Reviewing nanobody mutations against a phosphoglycolate phosphatase

The binder covers a helix and the adjoining loop on phosphoglycolate phosphatase from a Hydrogenedentes bacterium. The helix presents acidic and basic side chains around a leucine, while the loop offers a short nonpolar stretch, exposed backbone, threonines and an aspartate. All structures and outcomes here are computed, with no measured affinity behind them.

Target sequence: MRLILFDIDGTLTATSDADKDCYDRAFLRAFGVPLPTTDWHAYKHVTDTGIIHEVVEPAWGRPVAISEIEAFESAFLDELMMAFETNPGGFTEVPGACALLSALQKMENVAIALATGGMRKTALFKLSKIGIDGEQLAGGFANDAISRADIARIAAQRTGVQASDIVYVGDGMWDLLTSRELGMRYVGITRESNADRLREAGATALLEDYSDPAAFYAALETAKVPTLP

Starting nanobody sequence: QVQLQESGGGLVQAGGSLRLSCAASGYTSSIKYTGWYRQAPGKEREFVAAIFRDGLAGYADSVKGRFTISRDNAKNTVYLQMNSLKPEDTAVYYCAARLGSGDDTFYWGQGTQVTVSS

Predicted structure:
């Protein structure tokens, strides 16, 4: 049994500019504290709850309650819905993502789960706009944990399968580092301009998108746990 | 470039009011939001209030209900109305503008002193 964990933003969905603006606005609405940056590399945990913990709790001088995090999720969803109404064309898939997931779901020896730093409601909304019903998939979300490693473990557990072979598919350095931490094989989805940075960090299987499914299946076979030389 | 000029600071008695202004010039179309920060002597700079171009506003808990941020888009100016001032509001107040377009650069004004006497 092979388990494939998919990140969402930049891996399945391609909504980065709209996403950052909506996040920025929702963060101010929910917390009354400005987000310092949308350069996600600046944060210790590149997850919605990790960013909230790192930014809001010091500014407030107290813990953020679960209900306050849920208010952020609702505000972010509202912003994304308004952004979609204004520009539906800004809510696209990484080429071939929907068709690939559909093909993988039909395979008997393959299980799929979602593993994202995003909140559940907003992640599922973005997937729905590219034709993916994320409700039908096991998943781990920022609602579940602060660290990407814990989110990925929870996603895998929710599949209910015993997997001897786990592949993590993601687009960022944070996905590569999570794969290394957990001992998972890594497939990177990245533009050519970013590929060298991921290779230097230990990535061996890199694709720009899923428009050539045979290349993805080959990557699943050749992917390795990312290690430094 | 974006240049920010604050005005309206001064000395006021506790319970009084002041209105700060921040006029933006230069490449103002790239600004996501404009806000106010303050720094008291020996303390770190802290957030006060911010407003997006469409009027969405946020406030620090310590000023909520007393301070109001607003904007005049025709003048590229943001205002901070400060009511019910307390001695602990004494600080240098800085206007800041945050850019979008993939570069989260902050531009800062030079600051204006607000002193609240007891």
């Amino acid at each position: 049994m092979r388990l494939i964990l998919f990140d969402i933003d930049g891996t399945l969905t391609a909504t980065s500019d709209a996403d950052k603006d909506c996040y920025d606005r929702a963060f101010l609405r929910a917390f009354g504290v400005p987000l310092p940056t949308t350069d996600w590399h600046a944060y210790k945990h590149v997850t919605d709850t990790g960013i909230i913990h790192e930014v809001v709790e010091p500014a407030w001088g107290r813990p953020v309650a679960i209900s306050e995090i849920e208010a952020f999720e609702s505000a972010f969803l509202d912003e994304l819905m308004m952004a979609f109404e204004t520009n539906p064309g800004g809510f696209t898939e990484v080429p071939g993502a929907c068709a690939l997931l559909s093909a993988l779901q039909k395979m008997e020896n393959v299980a799929i789960a979602l593993a994202t730093g995003g909140m559940r409601k907003t992640a599922l909304f973005k997937l729905s706009k590219i034709g993916i019903d994320g409700e039908q998939l096991a998943g781990g979300f920022a609602n579940d944990a602060i660290s990407r490693a814990d989110i990925a473990r929870i996603a895998a557990q929710r599949t209910g399968v015993q997997a001897s072979d786990i592949v993590y598919v993601g687009d960022g350095m944070w996905d590569l580092l999570t794969s290394r931490e957990l001992g998972m094989r890594y497939v990177g989805i990245t533009r050519e301009s970013n590929a060298d940075r991921l290779r230097e960090a230990g990535a061996t299987a890199l694709l720009e998108d899923y428009s050539d499914p045979a290349a993805f299946y080959a990557a699943l076979e050749t992917a390795k746990v990312p290690t430094l030389p | 470039q974006v240049q920010l000029q604050e005005s309206g600071g001064g000395l006021v008695q506790a319970g009084g009011s002041l209105r700060l202004s921040c006029a933006a010039s230069g490449y103002t179309s790239s600004i996501k939001y404009t806000g106010w920060y303050r720094q008291a002597p020996g303390k770190e700079r802290e957030f006060v209030a911010a407003i997006f171009r469409d009027g969405l506003a946020g406030y620090a808990d310590s000023v909520k209900g007393r301070f109001t941020i607003s904007r005049d888009n025709a003048k590229n100016t943001v205002y901070l109305q400060m009511n019910s001032l307390k001695p602990e509001d004494t600080a240098v107040y800085y206007c800041a503008a945050r850019l979008g377009s993939g570069d989260d650069t902050f531009y800062w004004g030079q600051g204006t002193q607000v002193t609240v006497s007891s």

Numbering runs sequentially along each chain and follows no antibody scheme. All mutations are in the binder, and target residues are identified as such. In the starting model, Lys32 of CDR1 and Arg98 of CDR3 form salt bridges with target Asp24. CDR2 lies against the helix, with Asp54 paired to target Arg25, while framework Phe47 and CDR3 meet the loop. Each candidate is made from and compared with the incumbent, the best design so far.

The first candidate is Asp104Leu, in CDR3. The aspartate lies against target Thr37 and Thr38 and hydrogen-bonds to them, also reaching the backbone of target Thr38 and Asp39. Predicted affinity decreases sharply. The complex cannot be modelled reliably, so new contacts are unknown. Leucine's side chain cannot form hydrogen bonds, and it probably leaves the polar groups of this loop without a partner.

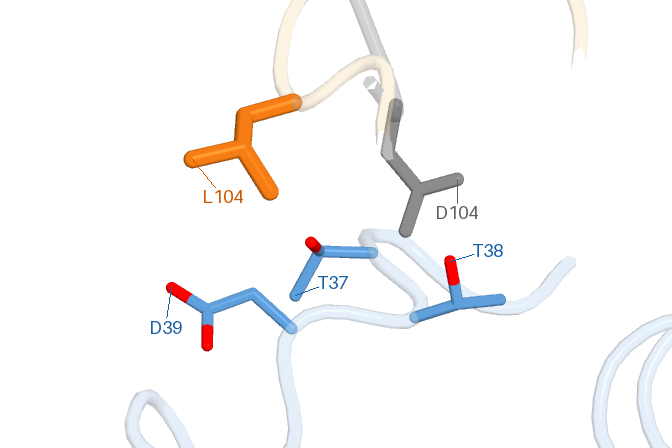
Asp104Leu beside target Thr37, Thr38 and Asp39, with the old side chain in gray, the new one in orange and target residues in blue. Each close-up shows one of several predicted models, with close polar atoms joined by dashes; a bond that most other predictions lack is treated as absent in the text.

Asp104Glu lengthens the same side chain, with its bonds to the target's threonine loop, by a methylene group. Predicted affinity is essentially unchanged, and the incumbent stays. Glu104 keeps only a hydrogen bond to target Thr38, while Lys32 gains a salt bridge with target Asp21 and closer contact with target Asp24. A polar group here seems sufficient, though the gains on the helix may offset a poorer fit to the loop.

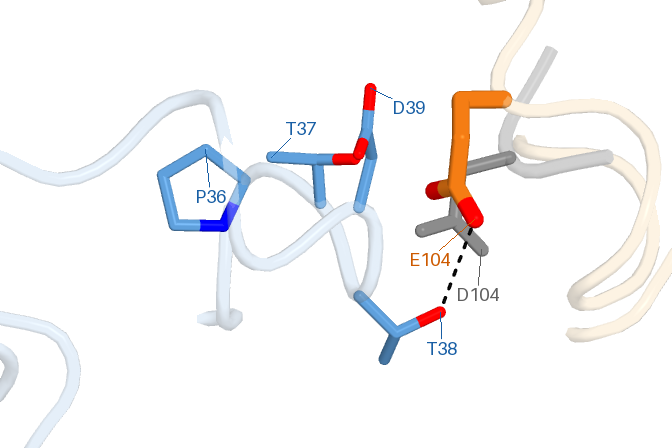
Asp104Glu with target Pro36, Thr37, Thr38 and Asp39.

Tyr59Ser removes a CDR2 ring from a residue that only grazes target Gly32. The calculation is indifferent, and the mutation is not retained. Serine is just as peripheral. Elsewhere, Lys32 picks up target Asp21 and Phe47 loses target Val33. The ring at 59 apparently contributes little to the interface.

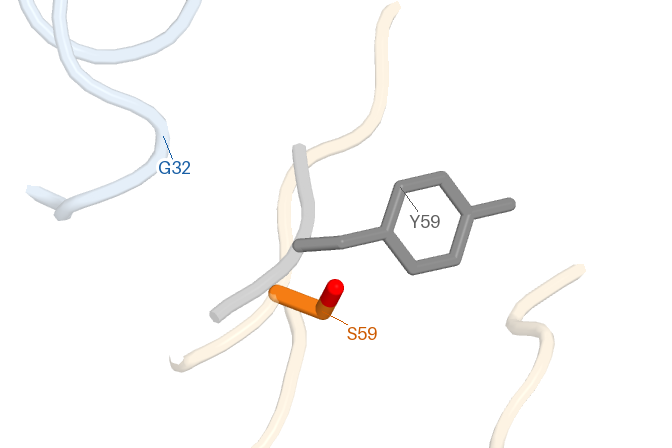
Tyr59Ser near target Gly32.

Leu56Tyr/Tyr59Thr changes that peripheral position along with the CDR2 leucine that rests against target Arg25 and Arg29. The pair is strongly disfavored by the calculation and yields no dependable binding geometry. Since serine is tolerated at 59, suspicion falls on Tyr56, whose hydroxyl may be hard to accommodate, but neither mutation is tested alone.

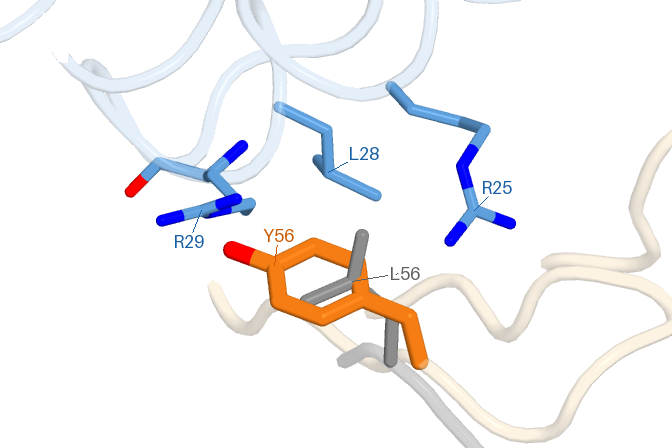
Leu56Tyr, from the double mutant, with target Arg25, Leu28 and Arg29.

Gly58Tyr puts a large side chain on a CDR2 position that lightly contacts target Leu28 and Gly32. The predicted effect is negative, and the binder's placement becomes uncertain. The backbone passes close to the end of the target helix here, so there may be too little room for a ring.

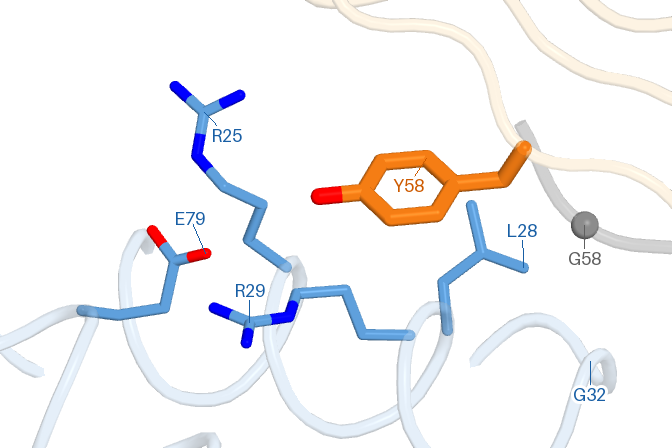
Gly58Tyr with target Arg25, Leu28, Arg29, Gly32 and Glu79.

Ala50Glu/Tyr59Arg introduces opposite charges into CDR2, where Ala50 just reaches target Leu28 and Tyr59 skims target Gly32. Predicted affinity decreases steeply, with no trustworthy model of the complex. Burying a carboxylate beside the target's leucine would be costly and is a plausible cause, although the arginine could also contribute.

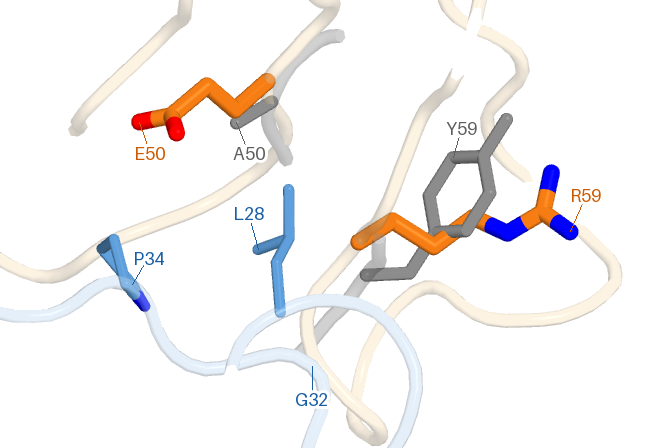
Ala50Glu/Tyr59Arg with target Leu28, Gly32 and Pro34.

Phe52Met replaces the CDR2 ring that sits on target Asp24, Arg25 and Leu28. Predicted affinity increases, and this candidate becomes the incumbent. Methionine covers the same residues. Around it, Lys32 adds a salt bridge with target Asp21 and settles against target Asp24, and Tyr33 of CDR1 hydrogen-bonds to the backbone of target Leu35. A flexible nonpolar chain may follow the helix surface better than a rigid ring, letting CDR1 move closer.

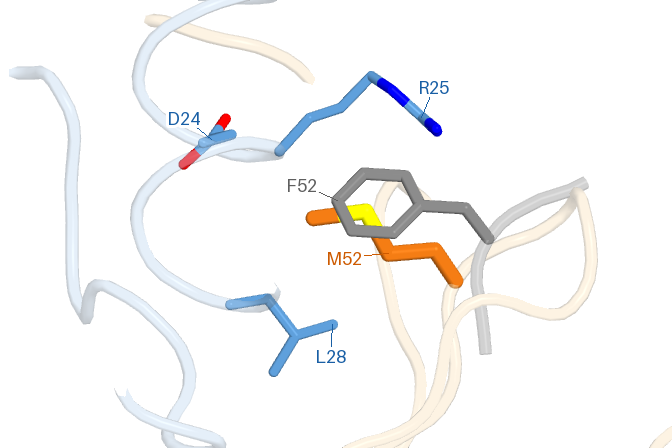
Phe52Met against target Asp24, Arg25 and Leu28.

Gly58Ala, made on the Met52 incumbent, adds a methyl group where glycine brushes target Leu28 and Gly32. The predicted effect is strongly negative, and no reliable arrangement of the chains emerges. Space or backbone geometry may be restrictive with these particular neighbors, but the contacts do not account for so large a response.

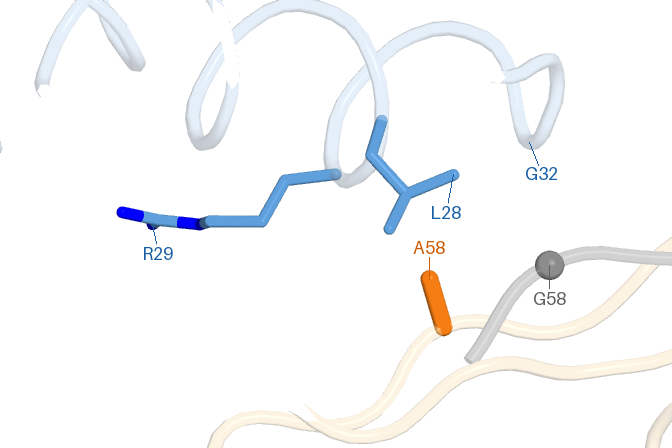
Gly58Ala with target Leu28, Arg29 and Gly32.

Leu56Phe alters the leucine that now contacts target Arg25, Leu28 and Arg29. It is strongly favored by the calculation and joins Met52 in the incumbent. The ring lies against target Leu28 and Arg29 and leaves target Arg25. Tyr33 exchanges its bond to the target Leu35 backbone for one to target Asp24, and also nestles against that residue and target Leu28. Met52 loses contact with target Asp24, as does Ala50 with target Pro34. An aromatic face suits both a leucine and the long side chain of an arginine, and the repositioned Tyr33 may supply part of the gain. The contrast with the Tyr56 candidate hints that a hydroxyl is unwelcome, though that design also differs at 52 and 59.

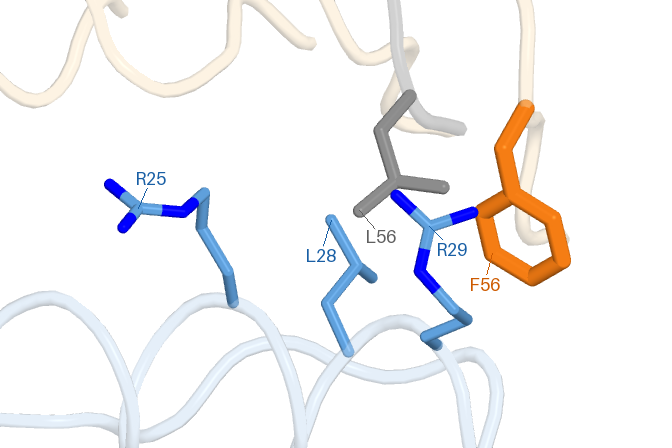
Leu56Phe against target Arg25, Leu28 and Arg29.

Met52Trp/Phe56Trp enlarges both residues on this patch, where Met52 touches target Arg25, Leu28 and Arg29 and Phe56 shares the latter two. Predicted affinity decreases markedly, and the model no longer places the binder with confidence. Neighboring indole rings probably crowd the helix or each other, but their separate effects are unknown.

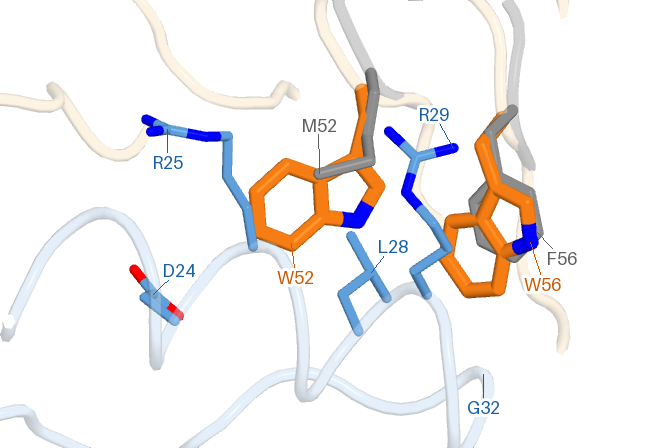
Met52Trp/Phe56Trp laid onto the earlier design's pose, with target Asp24, Arg25, Leu28, Arg29 and Gly32.

Lys32Leu/Gly58Ala combines mutations in CDR1 and CDR2. The lysine lies against target Asp21 and Asp24 and forms salt bridges with both, while the glycine makes only glancing contact with target Gly32. The predicted effect is positive, and both mutations are carried forward. Leu32 rests on target Asp21, and Ala58 fits against target Gly32. In CDR3, the backbone of Asp103 hydrogen-bonds to target Thr38, and that of Asp104 to target Thr37 and the Thr38 backbone. Phe47 loses target Val33, Phe56 loses target Leu28, and Arg98 gives up a bond to the target Pro36 backbone.

The lysine's salt bridges are evidently dispensable in this model, perhaps because exposed ion pairs gain little over contact with water. Alanine at 58, strongly disfavored earlier, now sits in a design with Phe56 and Leu32, either of which might shift the binder enough to admit it. Neither new mutation can be credited alone.

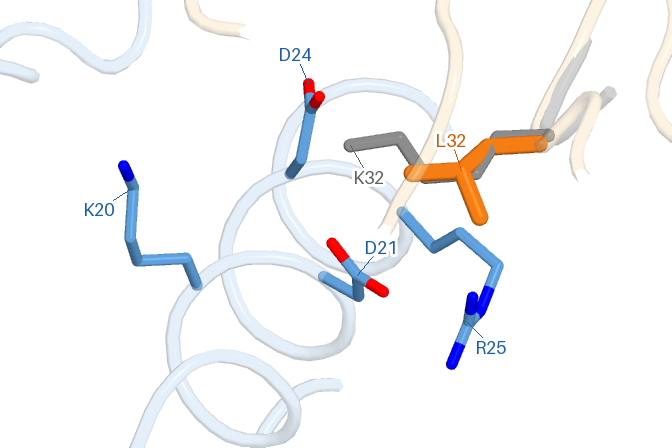
Lys32Leu, from the double mutant, with target Lys20, Asp21, Asp24 and Arg25.

Met52Tyr/Asp104Pro changes both the helix and loop contacts. Met52 covers target Arg25, Leu28 and Arg29. Asp104 forms a salt bridge with target Lys20 and hydrogen bonds with target Thr37 and Thr38, partly through its backbone, while lying close to the like charge of target Asp39. The calculation heavily disfavors the pair, and its binding geometry is unresolved. Proline removes both the carboxylate and the backbone NH, and tyrosine returns a ring to a position where methionine did better than phenylalanine. Either could be responsible.

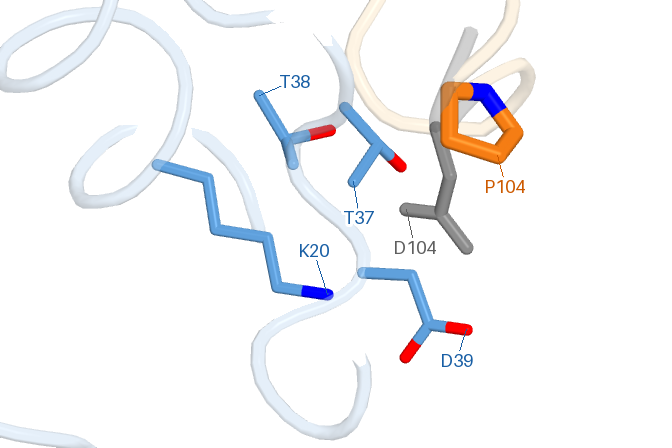
Asp104Pro, from the double mutant, with target Lys20, Thr37, Thr38 and Asp39.

Ala50Pro changes the small residue that now sits against target Leu28. The predicted effect is neutral, so alanine stays. Proline keeps that contact, Phe47 regains target Val33 and Phe56 regains target Leu28, while Phe106 of CDR3 loses target Pro34. This looks like an even exchange, consistent with a site suited to compact nonpolar residues.

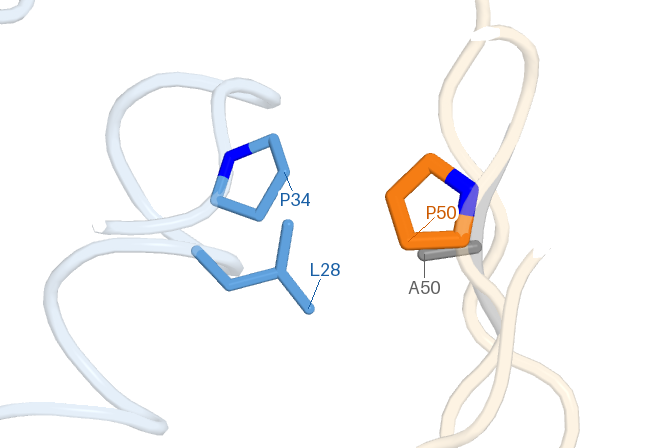
Ala50Pro with target Leu28 and Pro34.

Asp104His replaces the aspartate that links target Lys20 to the threonine loop, close to target Asp39. Predicted affinity holds about level, and the incumbent stands. Histidine contacts target Lys20, Asp24 and Thr38, and hydrogen-bonds to target Asp21 and Thr38. The Gly102 backbone also bonds to target Thr38, Leu32 reaches target Asp24, and Ala58 reaches target Leu28. Tyr33 loses close contact with target Asp24 and Pro34, and Ala50 with target Leu28. New hydrogen bonds and relief of charge repulsion may balance the lost salt bridge, suggesting that polarity matters more here than negative charge.

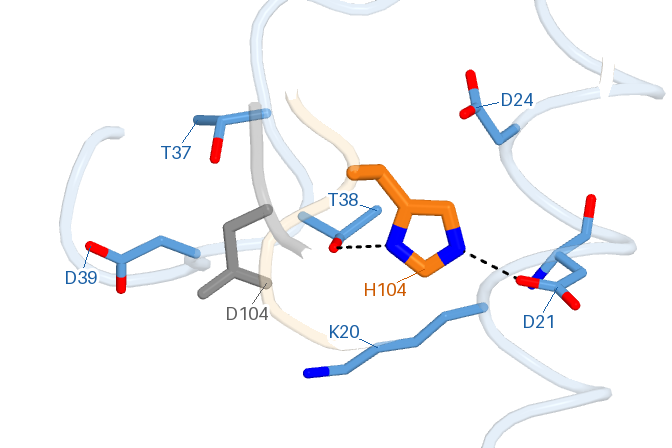
Asp104His with target Lys20, Asp21, Asp24, Thr37, Thr38 and Asp39.

The best design overall is Lys32Leu/Phe52Met/Leu56Phe/Gly58Ala. Its interface is modelled with confidence, and its predicted affinity is far above that of the starting nanobody.

Final sequence: QVQLQESGGGLVQAGGSLRLSCAASGYTSSILYTGWYRQAPGKEREFVAAIMRDGFAAYADSVKGRFTISRDNAKNTVYLQMNSLKPEDTAVYYCAARLGSGDDTFYWGQGTQVTVSS

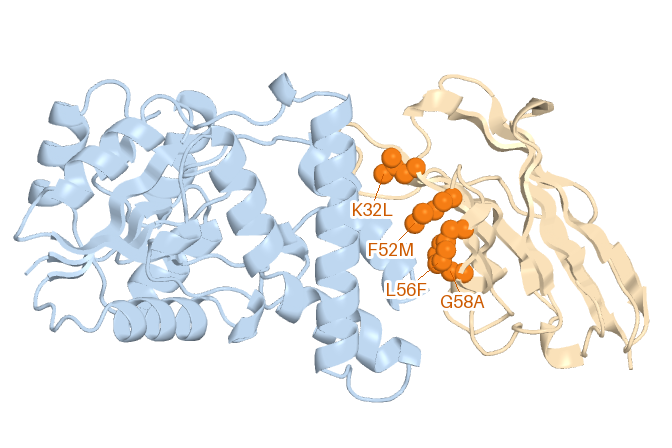
The final complex, with the target in pale blue, the binder in pale orange and side chains that differ from the start as orange spheres.

On this target, the predictions favor nonpolar cover of moderate size over the helix patch formed by Arg25, Leu28 and Arg29. The binder supplies it with flexible methionine at 52, phenylalanine at 56, and alanine or proline at 50. Polar contacts border that patch: Tyr33 and Arg98 engage target Asp24, and Asp54 pairs with target Arg29. Phe47 and Phe106 cover target Pro34. These supporting residues are never mutated, so their importance is inferred from the model alone.

At the target's threonine loop, the predictions favor a hydrogen-bonding side chain at binder position 104, with aspartate, glutamate and histidine all tolerated and leucine strongly disfavored. Position 58 should stay small, with alanine supported only in the company of Leu32 and Phe56. Position 32 need not be charged in that setting, and 59 can do without its ring. The calculation argues against tyrosine at 58 and paired tryptophans at 52 and 56. Glutamate at 50, tyrosine at 52 or 56, and proline at 104 also warrant caution, although each is seen only within a disfavored double mutant.